Client: The target is the endoribonuclease YbeY from Desulfovibrionaceae: MSPLERFPQEQTDAPSDSGALRLNLSGGGLCWRLPFCRAELHRALSAMLRAAGSGPAELDLVLVRDAGMADYNLRYMGCHGPTNVLSFPIDEQIAGPEDEDVPVQLGSLVFSVDTLHRETLLYGQDPEEHCLRLLAHGLGHLVGYDHGPEMDELCSEMLSAAEAWLTAQ
The starting design is an 81-residue minibinder: QNLVFRVLFNQMPSVAERYRKHLRPEDARALFEKFREFERKFESGEATDEDFEELKRSFLEIMRANGINVRMRVYAYRDRQ

Folding the sequences together gives this model.
């Protein structure tokens, strides 16, 4: 969804959003390199957010190759080379009531399809499970968790919820 | 270069819309015009680091003037071995 569609010149009617998750996918031309299509990604992420107790939310998922990921990793972390996923949470404060009709923008996940593929081959991991594990970890940061036992427990719950939902299809 | 700016640029319009009811009408119009101009430069490959930092500064100032404090921070999180 383009930035101008996110903030139109004039206020429109509040979105009649039928889903709990508004997923903004960038780099969708790389989606064929993932073990899931866009619809499956939406369903898995929705299940994860429900397991995390999230209300209506908006999420940016940005698919990149290793070169693009390396640029993000260097600029924002000062690290050389690519990584599997980067999380870009938003932190905001306000003195008054929020607009409950607009989903909470959780932030963004930047996800290297090349690193995912390499890790599944290098470590002999199931591609679907590894993809879901990285997504769950990334979402854990977006919903406010840091590394530790609470994050590990949340990630297990989100992974189980996503796997149960996809398997029931 | 486009990938580096896309994440933070995309987040700003979403935050602005979430708090639209708190924005003075002139401030909402100013944000729309700033987002439109930056997107034009971004899509044409003309956007610079300076253009982005000016957009970010202006966005944060306008939001603050309307009672909204926004922190745009990045945390790098990786799957642990």
Where do they meet?

Consultant: The site centers on the target's N84 to I94 strand, with an acidic loop carrying E98 and D99, and helices bearing Y72, R75 and H137. The binder presents its first helix and two strands. All structures and binding outcomes here are model predictions, not measurements.

Client: What does S14K+Y19R+R78G do to the binder?

Consultant: It is expected to be a much stronger binder and becomes the best design so far. On the first helix, K14 trades serine's hydrogen bond to target R6 for a salt bridge to target D60. Tyrosine 19 touched the target's E92 and I94; arginine keeps I94 and forms salt bridges with E92, E98 and D99. Loop position 78 loses only glancing contacts. Matching charges plausibly help, though the pose also shifts and no change is isolated.

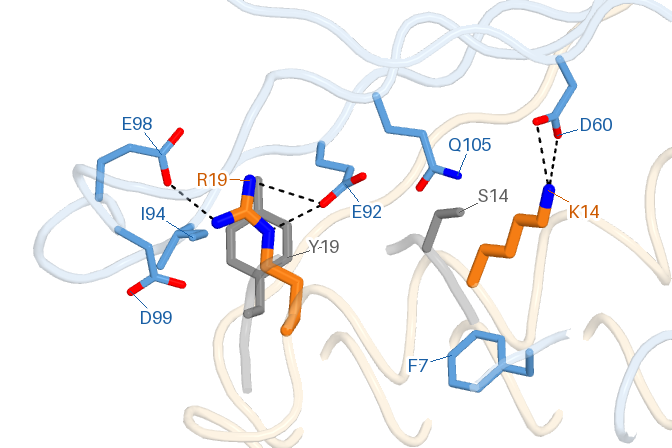
Y19R and S14K near target D60, E92, E98 and D99, with old side chains gray, new ones orange and target residues blue. In every panel, a dashed line is a polar contact in that particular model; the text follows the consensus of the predictions, so the two can differ.

Client: What about P13V+H22R, in the first helix?

Consultant: That is predicted to boost binding, so both changes stay. Like histidine, R22 rests against target I94, but it turns a hydrogen bond with D99 into a salt bridge and reaches the backbone of A95 and P97. V13 loses proline's contact with target L4, although removing a proline may steady the helix.

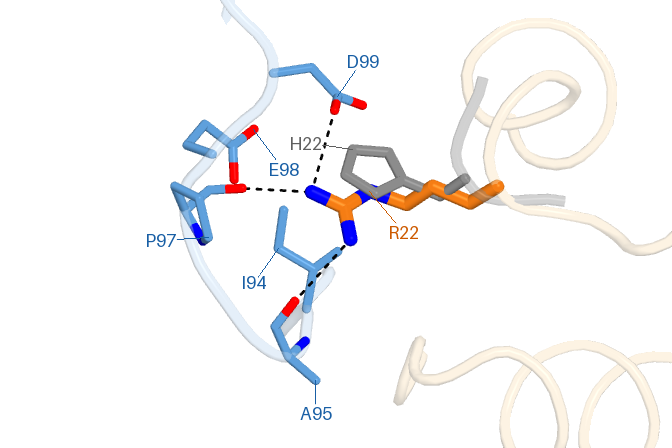
H22R beside target I94, A95, P97 and D99.

Client: And R19E+A76P?

Consultant: The pair is expected to reduce affinity and is dropped. E19 gives up three salt bridges and puts negative charge beside target E92, while the binder's R22 loses its bridge to target D99. In the second strand, P76 keeps alanine's contact with target M77 but loses Y72. Charge repulsion is a likely cause, and proline also suits strands poorly.

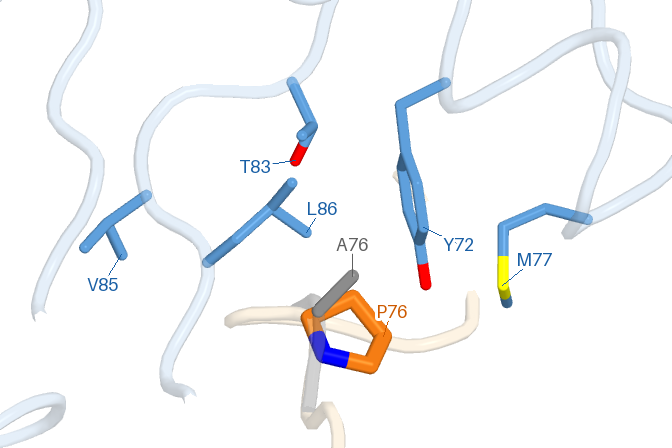
A76P near target Y72 and M77.

Client: How does R73G+V74L fare, in the loop between the binder's strands?

Consultant: This design is expected to be a stronger binder, and we carry it forward. G73 loses arginine's packing against target P89 but retains the backbone hydrogen bond. Position 74 moves from the target's Y72 and F88 to L86 and F88. Glycine may ease the bend, or leucine may fit the hydrophobic surface better.

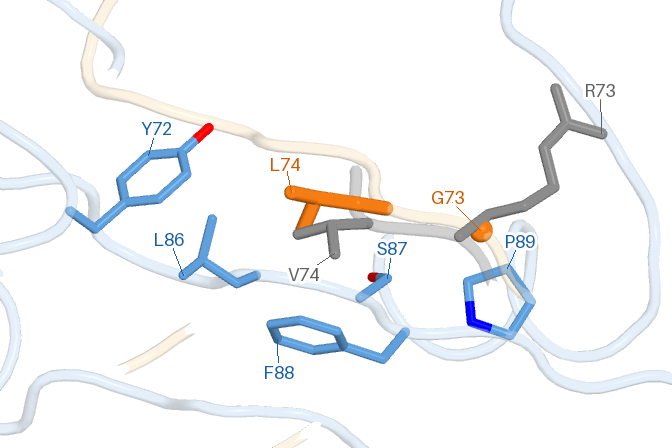
V74L and R73G by target Y72, L86, F88 and P89.

Client: Suppose we make L3I+R6E+K21H+N69V.

Consultant: Together they are predicted to enhance affinity, giving a new best design so far. H21 hydrogen-bonds to target D99, where lysine had no lasting contact. I3 keeps target V110 but loses M69, and E6 lets go of target F7. V69, a good strand former, preserves the backbone bond to target Q93. The binder's K14 also gains a bridge to target E58. The credit cannot be divided.

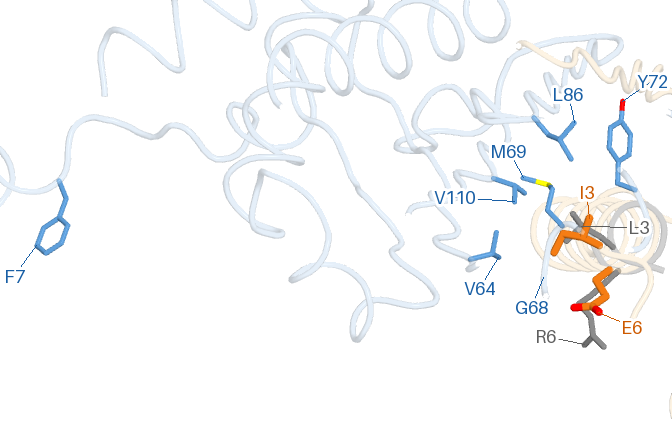
L3I and R6E near target F7, M69 and V110.

Client: What follows from N10F+K14L?

Consultant: Binding is predicted to diminish, so we keep neither. F10 lies against the target's F7 and D60, where asparagine only grazed D60. L14 touches target Q105 but cannot replace lysine's bridges to E58 and D60, and the binder's R18 loses its bridge to target E92. Hydrophobic contact seems a poor trade for these charge pairs.

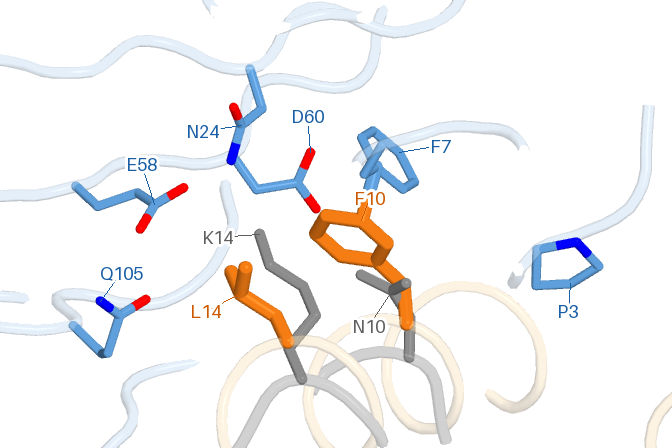
N10F and K14L near target F7, E58, D60 and Q105.

Client: And Q1N+D79Y, near the binder's two ends?

Consultant: Affinity is expected to stay about the same, and the best design so far stands. Residue 1 brushes target D71 either way. Y79 settles against the target's E119 and Y123, whereas aspartate had no stable partner, but this extra contact brings no apparent benefit.

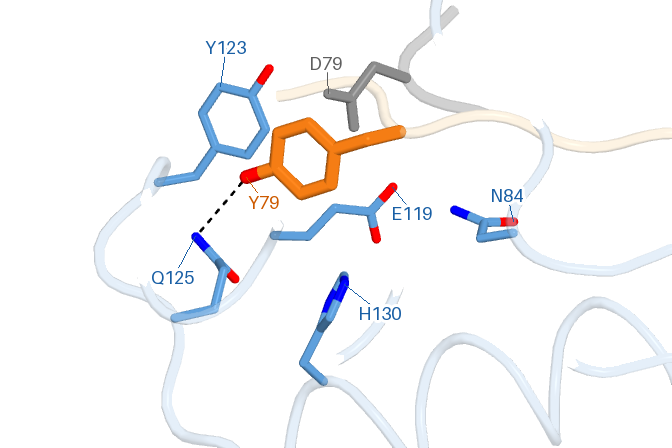
D79Y beside target E119 and Y123.

Client: What happens with R18M+R19N?

Consultant: We set it aside, as it is expected to be a weaker binder. Arginine 18 bridged to target E92, lay against V102 and hydrogen-bonded to Q105; methionine merely touches Q105. N19 offers one hydrogen bond to target E92 in place of three salt bridges and contact with I94. Removing two positive charges from this acidic patch probably explains the loss.

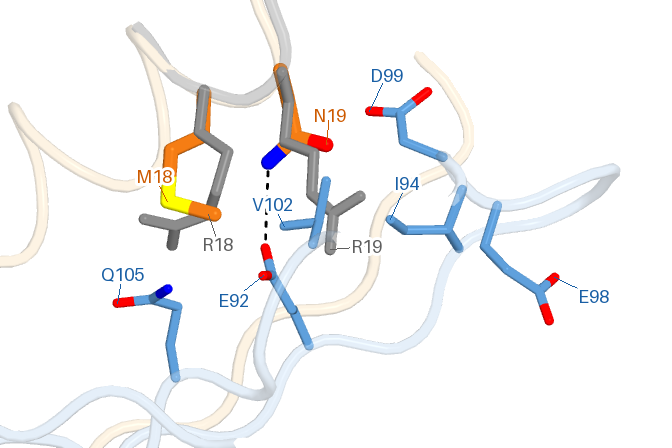
R18M and R19N facing target E92, E98, D99 and Q105.

Client: How about V69L+G73R+L74V?

Consultant: These changes are predicted to diminish binding and are not kept. L69 retains the backbone bond to target Q93 and adds packing there. R73 gains a salt bridge to target D91 but loses glycine's backbone bond to P89, and the binder's R18 loses its bridge to target E92. V74 touches the same target residues as leucine, L86 and F88. Undoing the earlier changes at 73 and 74 may be the cost, though V69L could contribute.

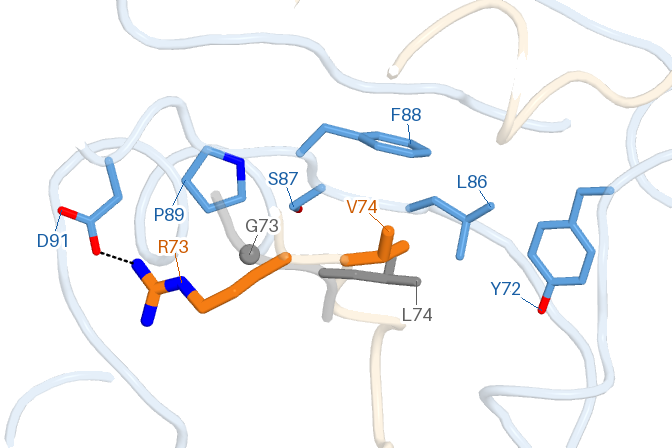
L74V and G73R near target L86, F88, P89 and D91.

Client: What does Y77N+G78Y bring?

Consultant: Predicted binding is essentially unchanged, so the best design so far remains. In the second strand, N77 loses tyrosine's packing on the target's N84 and L134, but hydrogen-bonds to N84 and H137 and keeps the backbone bond to V85. Y78 reaches target H80, where glycine had no firm contact. The new contacts may offset the lost ones.

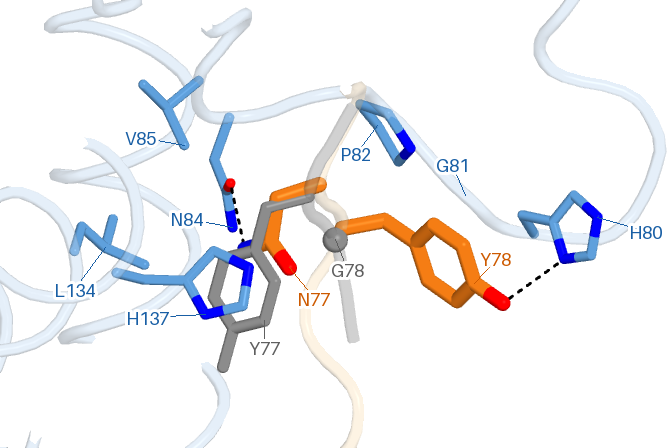
Y77N and G78Y among target H80, N84, V85, L134 and H137.

Client: And V15K+R19F+G73D+D79H?

Consultant: Affinity is expected to fall, and all four are discarded. K15, where valine only leaned on target E92, adds a salt bridge to it and contacts with I90 and Q105. F19 touches the target's E92 and I94 but forfeits all of arginine's bridges. D73 keeps the backbone bond to target P89, and H79 picks up target M77. Losing R19 again looks costly, though losing the glycine could matter too.

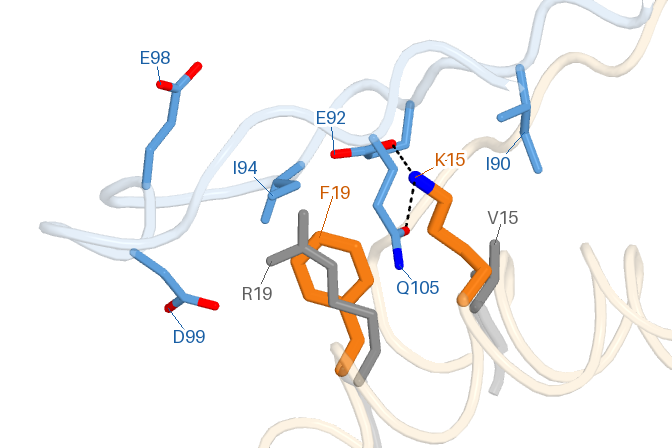
R19F and V15K near target I90, E92, I94, E98 and D99.

Client: What is the outlook for V4L+R22Y?

Consultant: This design is expected to be a far weaker binder, so it goes no further. Y22 keeps the target's I94 and the backbone of P97, but loses A95 and the D99 salt bridge. L4 adds target Y76 to valine's Y72 and F88, while the binder's I3 and Q11 slip off target V110 and I90, respectively. Both a weaker hold on the loop and a nudged helix are plausible causes.

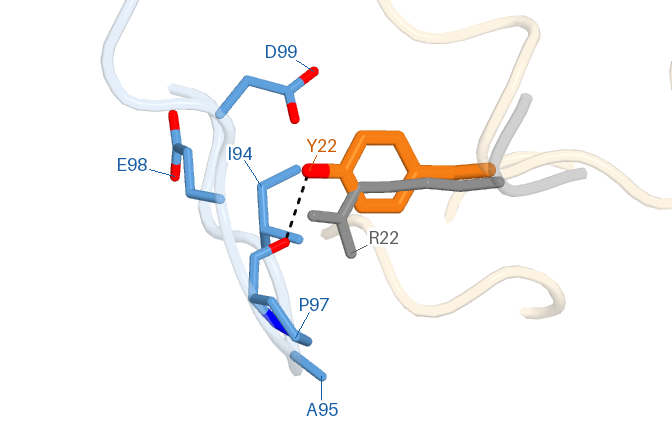
R22Y beside target I94, A95, P97 and D99.

Client: How does K14L+D79H turn out?

Consultant: It is predicted to diminish binding sharply and is also dropped. L14 again swaps the bridges to target E58 and D60 for contact with Q105. H79 gains a hydrogen bond to target N73 and packs against T83. Both designs containing K14L suffer, which points toward the missing lysine, though the contacts do not explain why this loss is larger.

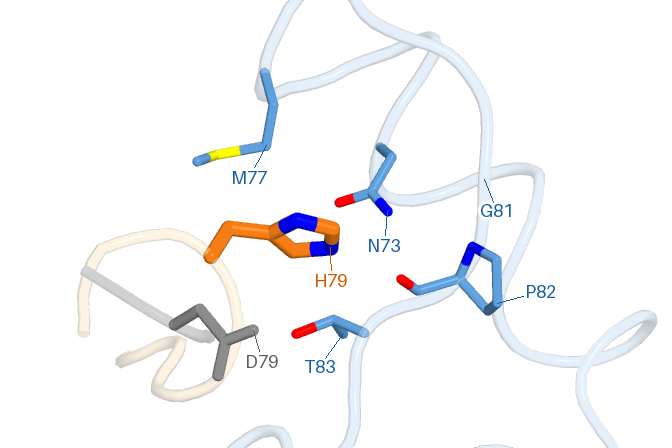
D79H near target N73 and T83, with the old binder overlaid on the new pose.

Client: What about Q1I+I3V+R80L?

Consultant: That combination is expected to reduce affinity, so we leave it behind. I1 loses a faint contact with target D71, V3 keeps target V110 and adds G68, and L80 only skims target E119 and Y123, where arginine had no firm partner. These local differences explain little, but the binder's K14 also loses its bridge to target E58.

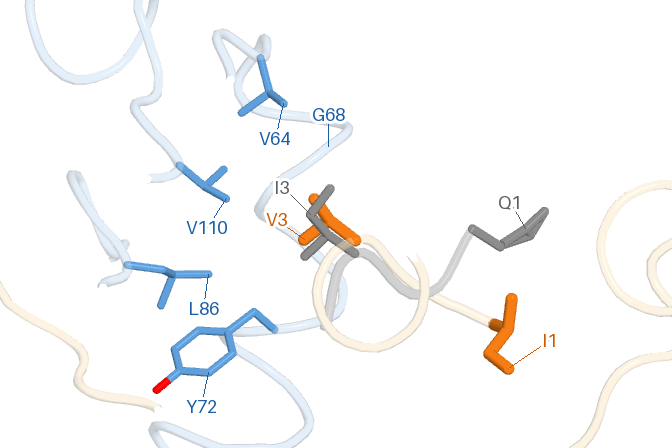
I3V and Q1I near target G68, Y72 and V110.

Client: And Q1S+D79H?

Consultant: Affinity is expected to hold roughly level, and neither change is adopted. S1 hardly reaches the target, much like glutamine, and H79 now rests on target H80. Since D79H is tolerated here, K14L is the likelier cause of the sharp loss when those two were paired.

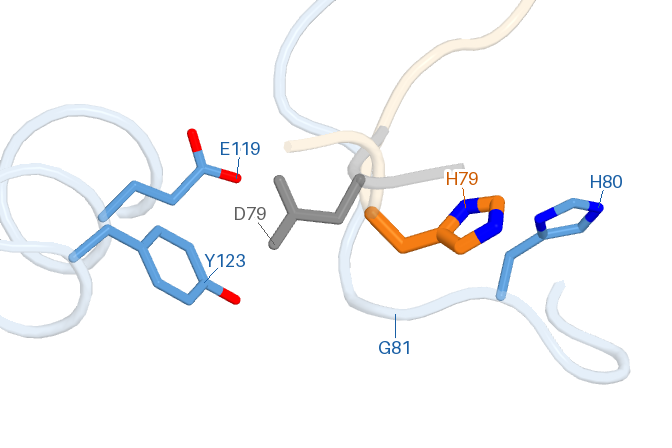
D79H near target H80, E119 and Y123.

Client: Which design comes out best overall?

Consultant: The one that adds L3I+R6E+K21H+N69V to S14K+Y19R+R78G, P13V+H22R and R73G+V74L. It is expected to be a much stronger binder than the start, with a confidently modelled interface: QNIVFEVLFNQMVKVAERRRHRLRPEDARALFEKFREFERKFESGEATDEDFEELKRSFLEIMRANGIVVRMGLYAYGDRQ

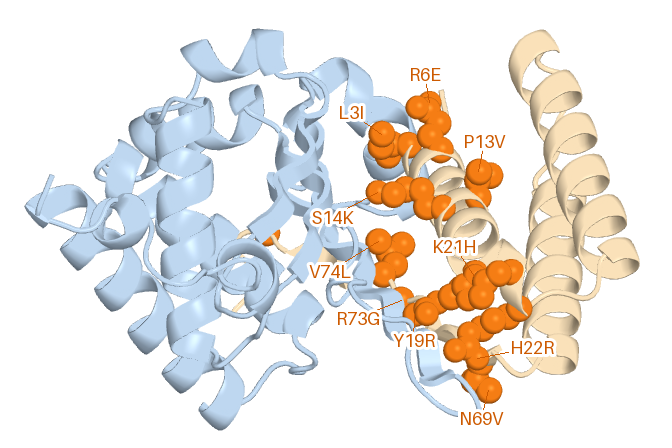
The final complex, with the target pale blue, the binder pale orange and side chains that differ from the start as orange spheres.

Client: So what does this target want from a binder?

Consultant: The predictions favor long, positive side chains along the binder's first helix: K14 for target E58 and D60, R18 for E92, R19 for E92, E98 and D99, and R22 for D99 and the nearby backbone. Earlier in that helix, hydrophobic I3, V4, V7 and L8 cover the target's V110, Y72 and F88, while polar Q11 bonds to target S108 and the F88 backbone.

They also favor backbone pairing with the target's strand through binder positions 69, 71, 73, 75 and 77, with glycine at 73 and leucine at 74. Positions 77 to 79 appear tolerant, and extra contacts there bring no clear predicted gain.

The main thing to avoid is neutral or acidic replacement at binder positions 14, 18, 19 and 22. Every design that removes one of those positive charges is predicted to bind more weakly, although each also carries other changes.